Designing a nanobody against an EfeO-type cupredoxin-like protein

A phenylalanine in a loop is the only aromatic residue at this site on the target, an EfeO-type cupredoxin-like domain-containing protein from Pseudomonadota. It shares the surface with prolines and with strands bearing charged and hydrophobic side chains. Structures and binding outcomes alike are in silico predictions from a model's reading of the interface, not measurements.

The target sequence: MRWLLAAVLLAWSAAAAADMPTFTLTFKPDGTFEPARLEVPAGRFKIELINESNEPVEFESLPLRKEKVLGPGVKSFVVITISRPGEYPFFDDFHQQVRGTLVVKPE

The starting nanobody, 116 residues long: QLQLVESGGGLVQAGGSLRLSCTASGSTYMIGWFRQGPGKEREFVAVIFGSGGSTYYVDSVKGRFTISRDNAKNTLYLQMNSLKSEDTAVYYCAAVADSDDERFYWGKGTRVTVSS

The predicted pose of the binder on its target:
Amino acid sequence: MRWLLAAVLLAWSAAAAADMPTFTLTFKPDGTFEPARLEVPAGRFKIELINESNEPVEFESLPLRKEKVLGPGVKSFVVITISRPGEYPFFDDFHQQVRGTLVVKPE
Amino acid sequence: QLQLVESGGGLVQAGGSLRLSCTASGSTYMIGWFRQGPGKEREFVAVIFGSGGSTYYVDSVKGRFTISRDNAKNTLYLQMNSLKSEDTAVYYCAAVADSDDERFYWGKGTRVTVSS
């Protein structure tokens, strides 16, 4: 029945939203990421971004097609949806030697 | 949709100066310059952040380059003094339109060549 499939889809969507995994990535005053390797599950998740430095910083990942600029001392976030496990590099375009890895685990 | 148009690139001798301009089609939260030299990755040069005009520079250009903007004209400037051969690059204007935006907008670039 089409109505039963719609109800199942709504239930899955609601459960996913209520249980969205949340992780933290911090831009440290010494110009590093903490953690440099961030482990996350495949699926939809939120990364809280915290700029503890007095400079502008950026979370950028080319394979994830995600970028977010944070002014000094700002907190923000990104929401990422990714189904394929693997290692996804990210960097700060304002400090290009500063690199990290998003490690996407199987669900 | 924010559009950015650069101008002012050219050929200049080492020790010389150039002024780059970037005209934006709308207001910006952050606007600045990146560059890509021959065979290199694109790198940050200078940025103006926020309405107060806070400026930030990569170390290699501090004291030589000055970023400024004219908010009435939506125009960004990069005054480049004491140019060196390593400053040879295509210079890109880049911007973030709003503080919540997850997108950089990029110009097509303007070429700067510094000859010895």
């Amino acid at each position: 029945m089409r109505w039963l499939l719609a109800a199942v889809l709504l239930a899955w969507s609601a459960a996913a939203a209520a249980d969205m995994p949340t992780f933290t990535l911090t831009f440290k005053p010494d110009g590093t990421f903490e953690p440099a390797r961030l482990e996350v599950p495949a699926g939809r998740f939120k990364i809280e971004l915290i700029n503890e430095s007095n400079e502008p910083v950026e979370f950028e990942s080319l394979p994830l097609r995600k970028e977010k600029v944070l002014g000094p001392g700002v907190k923000s976030f990104v929401v990422i949806t990714i189904s394929r496990p693997g290692e996804y590099p990210f960097f700060d375009d304002f400090h290009q030697q500063v690199r990290g890895t998003l490690v996407v685990k199987p669900e | 949709q924010l559009q950015l148009v650069e101008s002012g690139g050219g050929l200049v001798q080492a020790g010389g100066s150039l002024r780059l301009s970037c005209t934006a089609s709308g207001s910006t939260y952050m606007i600045g310059w990146f560059r890509q030299g021959p065979g290199k990755e694109r790198e940050f040069v200078a940025v103006i952040f926020g309405s107060g005009g806070s400026t930030y520079y990569v170390d290699s250009v501090k004291g030589r380059f000055t970023i400024s903007r004219d908010n009435a004209k939506n125009t960004l400037y990069l005054q480049m003094n004491s140019l060196k051969s390593e400053d040879t690059a295509v210079y890109y204007c880049a911007a973030v339109a709003d503080s919540d935006d997850e997108r950089f907008y990029w110009g097509k670039g303007t070429r700067v060549t510094v000859s010895s």

Numbering runs sequentially along each chain, with no antibody scheme. At the start, the binder's Phe44 and Val47 rest on that target phenylalanine, Phe94, while its Phe49 and Tyr56 meet target Pro56. Its third complementarity-determining region, CDR3, reaches target Lys66 through Val69. Each variant is built on and compared with the current lead, initially this starting design.

Variant 1. With phenylalanine in place of the binder's Tyr56, at the edge of CDR2, and proline in place of Val96 in CDR3, predicted affinity falls sharply. The original residues lie against target Pro56 and Val69 respectively, and the variant cannot be placed reliably. Either the missing hydroxyl or proline's constraint on the backbone could be responsible.

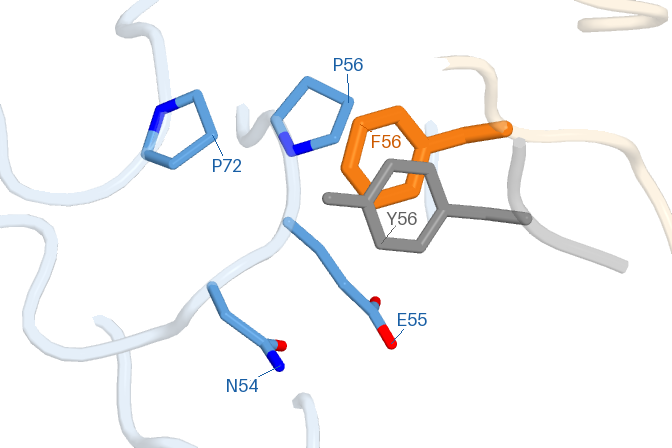
Phenylalanine in place of Tyr56 near target Glu55, Pro56 and Pro72, with the old side chain gray, the new one orange and target residues blue. Only one of the repeated predictions is pictured each time, with dashes for its possible hydrogen bonds; the text follows the consensus of the predictions, so the two can differ.

Variant 2. Glutamate in place of Asp101 and aspartate in place of Glu102, both in CDR3, make a poorer predicted binder. Position 101 only grazes target Lys68 either way. Glu102 forms salt bridges with target Lys66 and Lys68 and lies along the latter, whereas Asp102 keeps just the Lys68 bridge, perhaps because it is shorter.

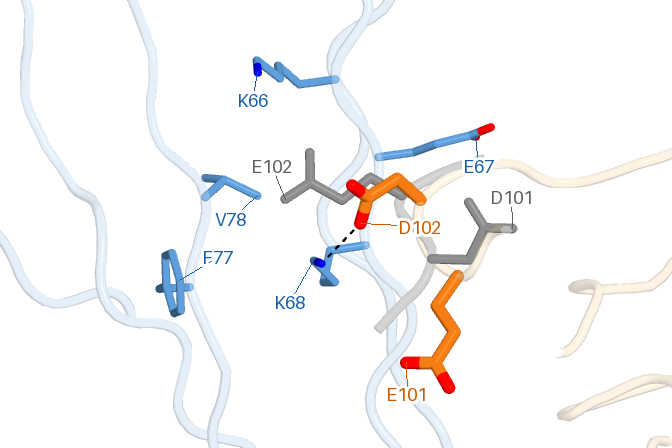
Aspartate in place of Glu102 and glutamate in place of Asp101, with target Lys66, Glu67 and Lys68.

Variant 3. Serine goes in place of Tyr29 in CDR1 and isoleucine in place of Tyr56, and the design underperforms badly in silico. Tyr29 brushes target Gly71 and Tyr56 leans on target Pro56. Both mutations remove an aromatic ring, but with no dependable pose for the variant, contacts cannot show which matters.

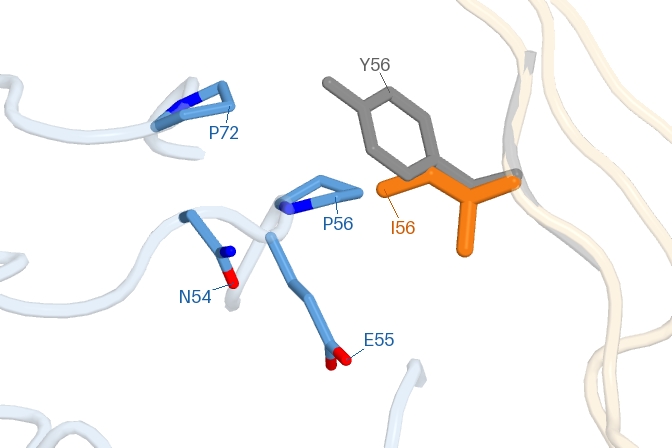
Isoleucine in place of Tyr56, overlaid on the earlier design's pose, near target Glu55, Pro56 and Pro72.

Variant 4. With glycine in place of Glu102 and lysine in place of Phe104 in CDR3, predicted affinity rises sharply. Phe104 holds an uncharged ring against target Glu58, Glu67 and Val69. Lysine still touches Val69, while its positive tip forms salt bridges with target Glu58, Glu60, Glu67 and Asp93, a plausible match for this acidic cluster. Gly102 gives up glutamate's salt bridges for a hydrogen bond between its backbone and that of Val69. Either mutation may contribute, and both pass into the current lead.

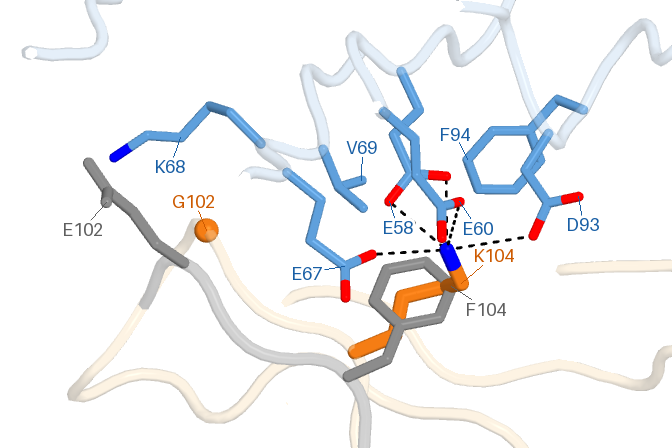
Lysine in place of Phe104 and glycine in place of Glu102, with target Glu58, Glu60, Glu67, Val69 and Asp93.

Variant 5. Valine in place of Gly50 in CDR2 and alanine in place of Arg103 in CDR3 give a better predicted binder. Position 50 makes no lasting target contact in either form. Arg103 only skims target Glu67, whereas the small alanine settles against it. Elsewhere, binder Asp100 gains a backbone hydrogen bond to target Lys68, and binder Phe49 trades target Val69 for Pro72. CDR3 may sit more snugly, though credit cannot be divided. Both mutations are kept.

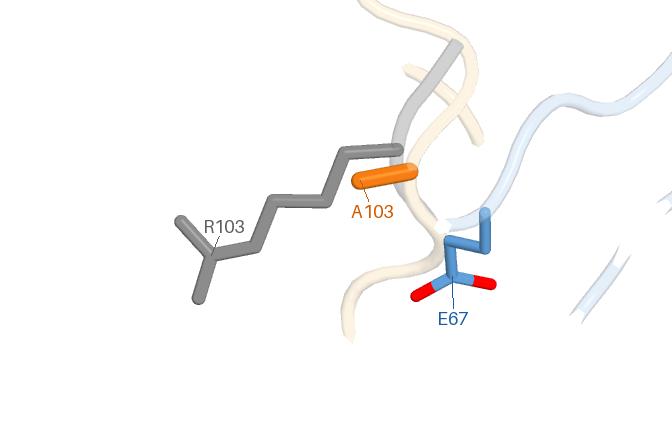
Alanine in place of Arg103, beside target Glu67.

Variant 6. Tryptophan in place of Asp100 and asparagine in place of Lys104 send predicted affinity steeply down. The current lead uses Asp100 for the backbone hydrogen bond to target Lys68 and Lys104 for the acidic cluster, and no convincing complex emerges for the variant. Neutral asparagine cannot form salt bridges, and tryptophan's bulk may also disturb the loop.

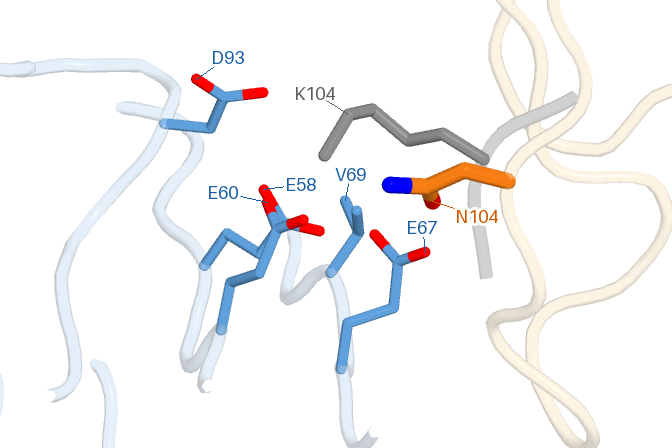
Asparagine in place of Lys104, overlaid on the earlier design's pose, with target Glu58, Glu60, Glu67 and Asp93.

Variant 7. Carrying aspartate in place of Gly52 in CDR2 and phenylalanine in place of Lys104, this design is a far poorer predicted binder. Neither residue at 52 holds a steady contact with the target. Phenylalanine rests on target Glu58, Val69 and Phe94, but the salt bridges and the backbone hydrogen bond to Glu67 vanish, making position 104 the likelier cause.

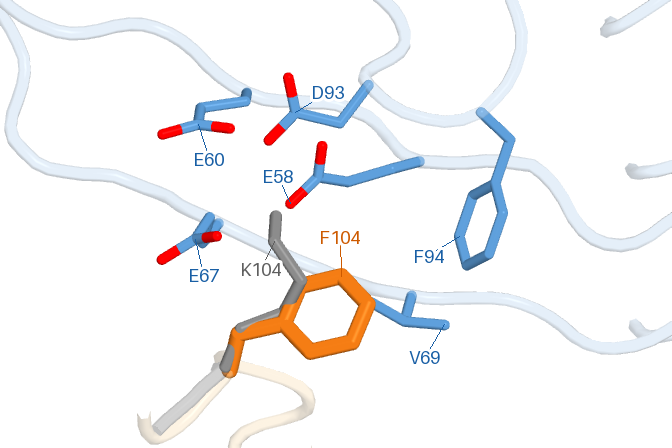
Phenylalanine in place of Lys104, with target Glu58, Glu60, Glu67, Val69, Asp93 and Phe94.

Variant 8. Leucine in place of Phe49, in CDR2, outperforms the current lead in silico. The phenylalanine spans target Pro56, Gly71 and Pro72, while leucine touches only Pro72. However, binder Met30 moves from target Phe94 to Pro56 and Val69, and binder Val47 regains contact with Phe94. A smaller hydrophobic side chain seems to let its neighbours fit better. Leu49 joins the current lead.

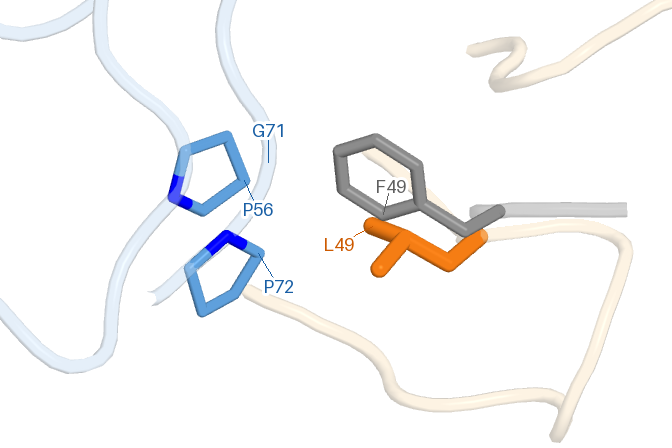
Leucine in place of Phe49, with target Pro56, Gly71 and Pro72.

Variant 9. Alanine goes in place of Tyr56 and tyrosine in place of Gly102, and predicted affinity falls a long way. Tyr56 covers target Glu55, Pro56 and Pro72, of which alanine reaches only the last. Tyr102 loses the backbone hydrogen bond to target Val69 and merely grazes it and Lys68. The binder shifts, and its Glu41 loses a salt bridge to target Arg99. Lost bulk at 56 and added bulk at 102 could both contribute.

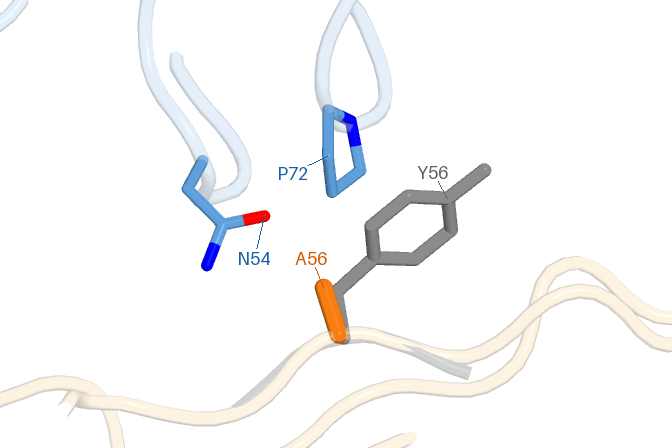
Alanine in place of Tyr56, with the old binder overlaid on the new pose, near target Asn54 and Pro72.

Variant 10. With asparagine in place of Tyr29 and arginine in place of Lys104, the design underperforms in silico. In the current lead, Tyr29 hydrogen-bonds to the backbone of target Gly71, but the shorter asparagine finds no stable partner. Arginine keeps the salt bridges to the acidic cluster, while binder Asp100 loses its backbone bond to target Lys68. The lost hydrogen bonds may explain part of the decline.

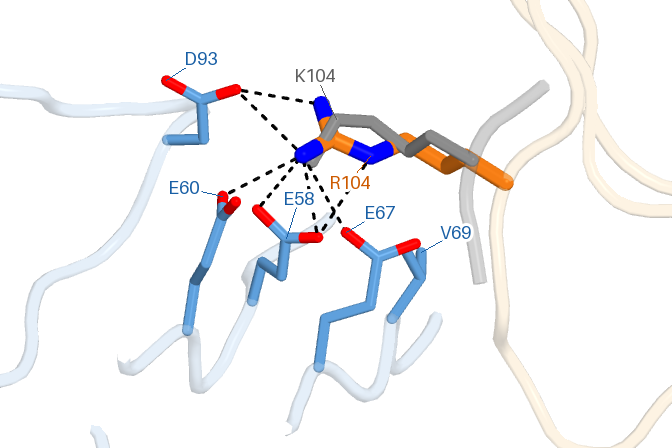
Arginine in place of Lys104, with target Glu58, Glu60, Glu67, Val69 and Asp93.

Variant 11. Phenylalanine in place of Lys104, on its own, makes a much poorer predicted binder. Lysine's salt bridges to the acidic cluster are no longer possible, and the model finds no trustworthy pose. This reversal isolates position 104 and suggests that the current lead depends heavily on its positive charge.

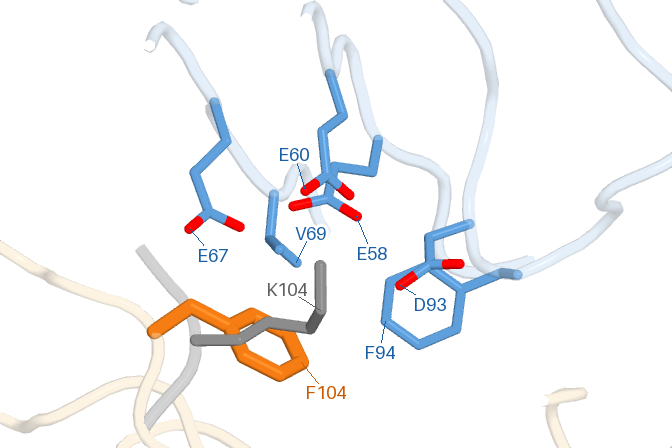
Phenylalanine in place of Lys104, overlaid on the earlier design's pose, with target Glu58, Glu60, Glu67, Asp93 and Phe94.

Variant 12. When proline stands in place of Lys104, predicted affinity drops steeply. Proline sits against target Glu58, Asp93 and Phe94, but it has neither a charge nor a backbone amide hydrogen, and the salt bridges and backbone bond to Glu67 disappear. Binder Glu41 also parts from target Arg99. New contacts, including a hydrogen bond from binder Arg42 to the target's Asp93 backbone, apparently cannot compensate.

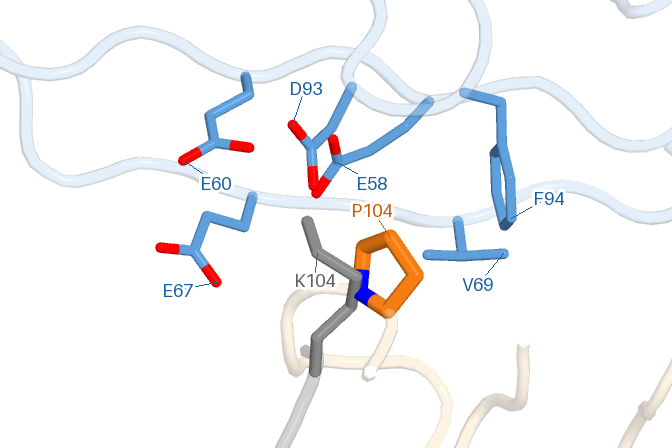
Proline in place of Lys104, with target Glu58, Glu60, Glu67, Asp93 and Phe94.

Variant 13. Arginine in place of Lys104, with no other mutation, underperforms in silico. It bridges the same target acids and keeps the backbone bond to Glu67, but no longer presses against Glu58, and binder Ala103 loses contact with Glu67. The cost is smaller than with phenylalanine or proline, suggesting that charge matters most and that lysine's compact tip fits better than arginine's broad one.

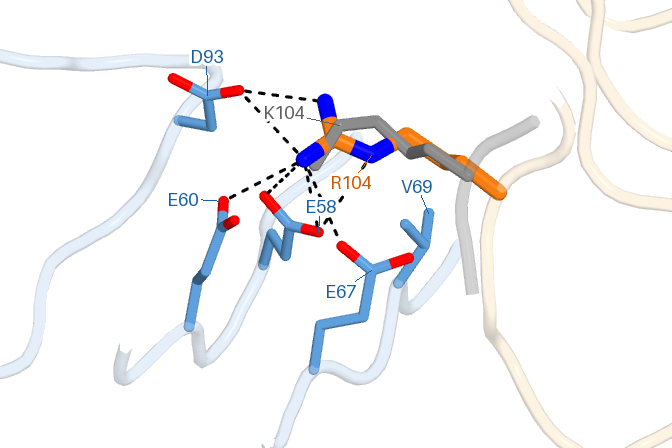
Arginine in place of Lys104, beside target Glu58, Glu60, Glu67, Val69 and Asp93.

Variant 14. Threonine in place of Val47, just before CDR2, leaves predicted affinity essentially unchanged. Both side chains lie against target Phe94, which binder Met30 now also touches. Threonine's branched shape resembles valine's, which probably explains the tolerance. The current lead keeps valine.

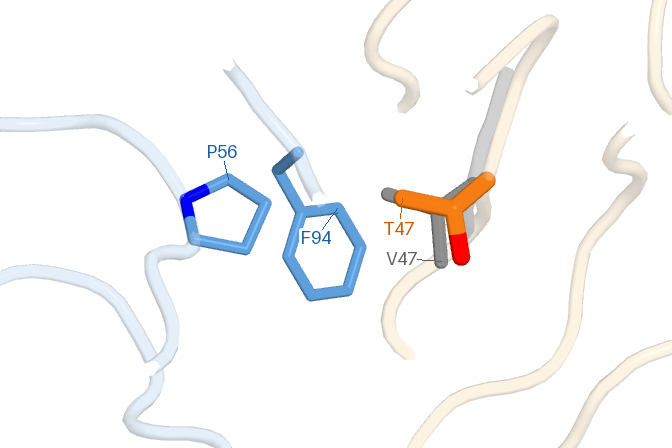
Threonine in place of Val47, with target Pro56 and Phe94.

Variant 15. Valine in place of Tyr29 and methionine in place of Tyr56 yield a far poorer predicted binder. Valine has no hydroxyl to bond with target Gly71, and methionine retains target Pro72 but loses Glu55 and Pro56. The binder changes position, separating its Phe44 from target Phe94 and its Glu41 from target Arg99. One or both tyrosines may help set its orientation.

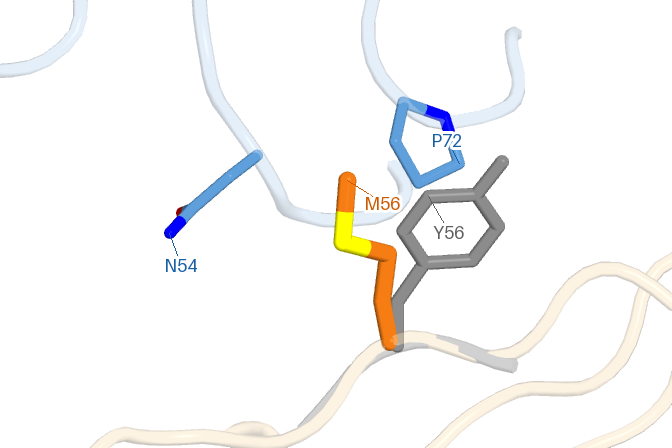
Methionine in place of Tyr56, with the old binder overlaid on the new pose, near target Asn54 and Pro72.

Variant 16. With leucine in place of Gly102 and phenylalanine in place of Lys104, the design underperforms by a wide margin in silico. The original residues tie CDR3 to the target's Val69 backbone and acidic cluster, and the variant has no reliable placement. Phenylalanine alone is already very costly, so leucine's effect is unknown.

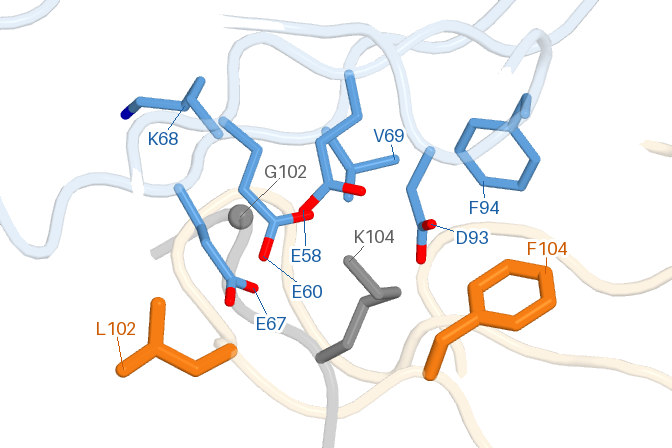
Phenylalanine in place of Lys104 and leucine in place of Gly102, with target Glu58, Glu60, Glu67, Val69 and Asp93.

Variant 17. Glutamine goes in place of Met30 in CDR1 and methionine in place of Tyr56, and predicted affinity falls sharply. Met30 lies on target Pro56 and Val69, and Tyr56 on Glu55, Pro56 and Pro72. A polar amide may suit this hydrophobic patch poorly, and methionine lacks tyrosine's flat ring, but the variant's pose is too uncertain to test either idea.

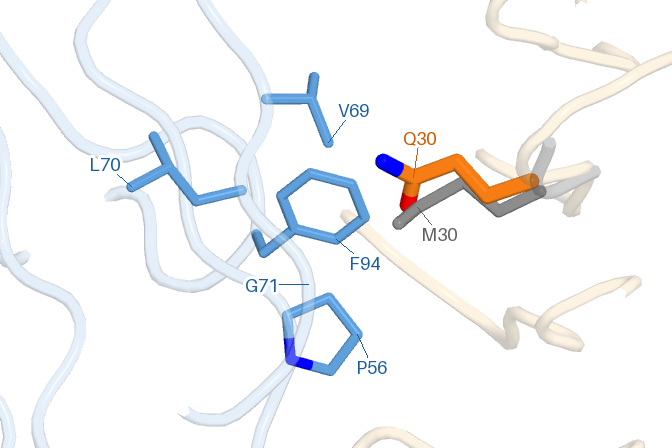
Glutamine in place of Met30, overlaid on the earlier design's pose, with target Pro56, Val69 and Phe94.

The best design overall is variant 8, a far better predicted binder than the starting nanobody. It carries Leu49, Val50, Gly102, Ala103 and Lys104, and its interface is modelled with confidence.

The final sequence: QLQLVESGGGLVQAGGSLRLSCTASGSTYMIGWFRQGPGKEREFVAVILVSGGSTYYVDSVKGRFTISRDNAKNTLYLQMNSLKSEDTAVYYCAAVADSDDGAKYWGKGTRVTVSS

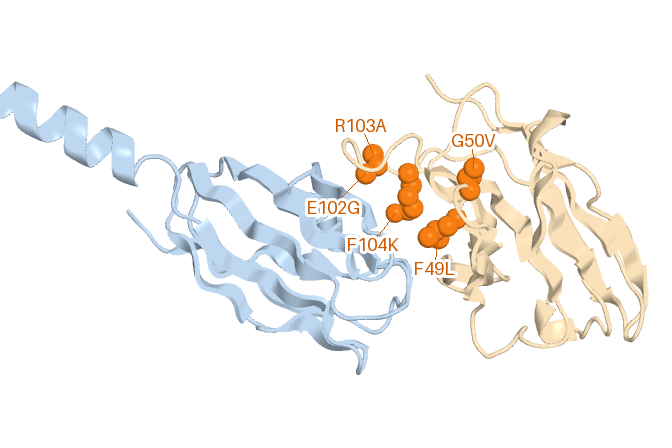
The whole final complex, with the target pale blue, the binder pale orange and side chains that differ from the start as orange spheres.

Above all, the predictions favor lysine at binder position 104, facing target Glu58, Glu60, Glu67 and Asp93. Beside it they favor small residues: Gly102, bonded backbone to backbone with target Val69, and Ala103 against Glu67, although neither is tested alone. At position 49, leucine against target Pro72 is preferred to phenylalanine.

The rest of the modelled interface leans on hydrophobic and aromatic side chains. Binder Met30 and Val96 meet target Val69, Met30 and Tyr56 cover Pro56, and Phe44 and Val47 rest on Phe94, with threonine about as good at 47. Polar links join binder Tyr29 to target Gly71, Asp100 to Lys68, and Glu41 to Arg99.

The predictions argue strongly against an uncharged residue at 104, and less strongly against arginine there. They also favor keeping Tyr29, Met30 and Tyr56 and avoiding bulk at 102, though that evidence comes entirely from paired mutations.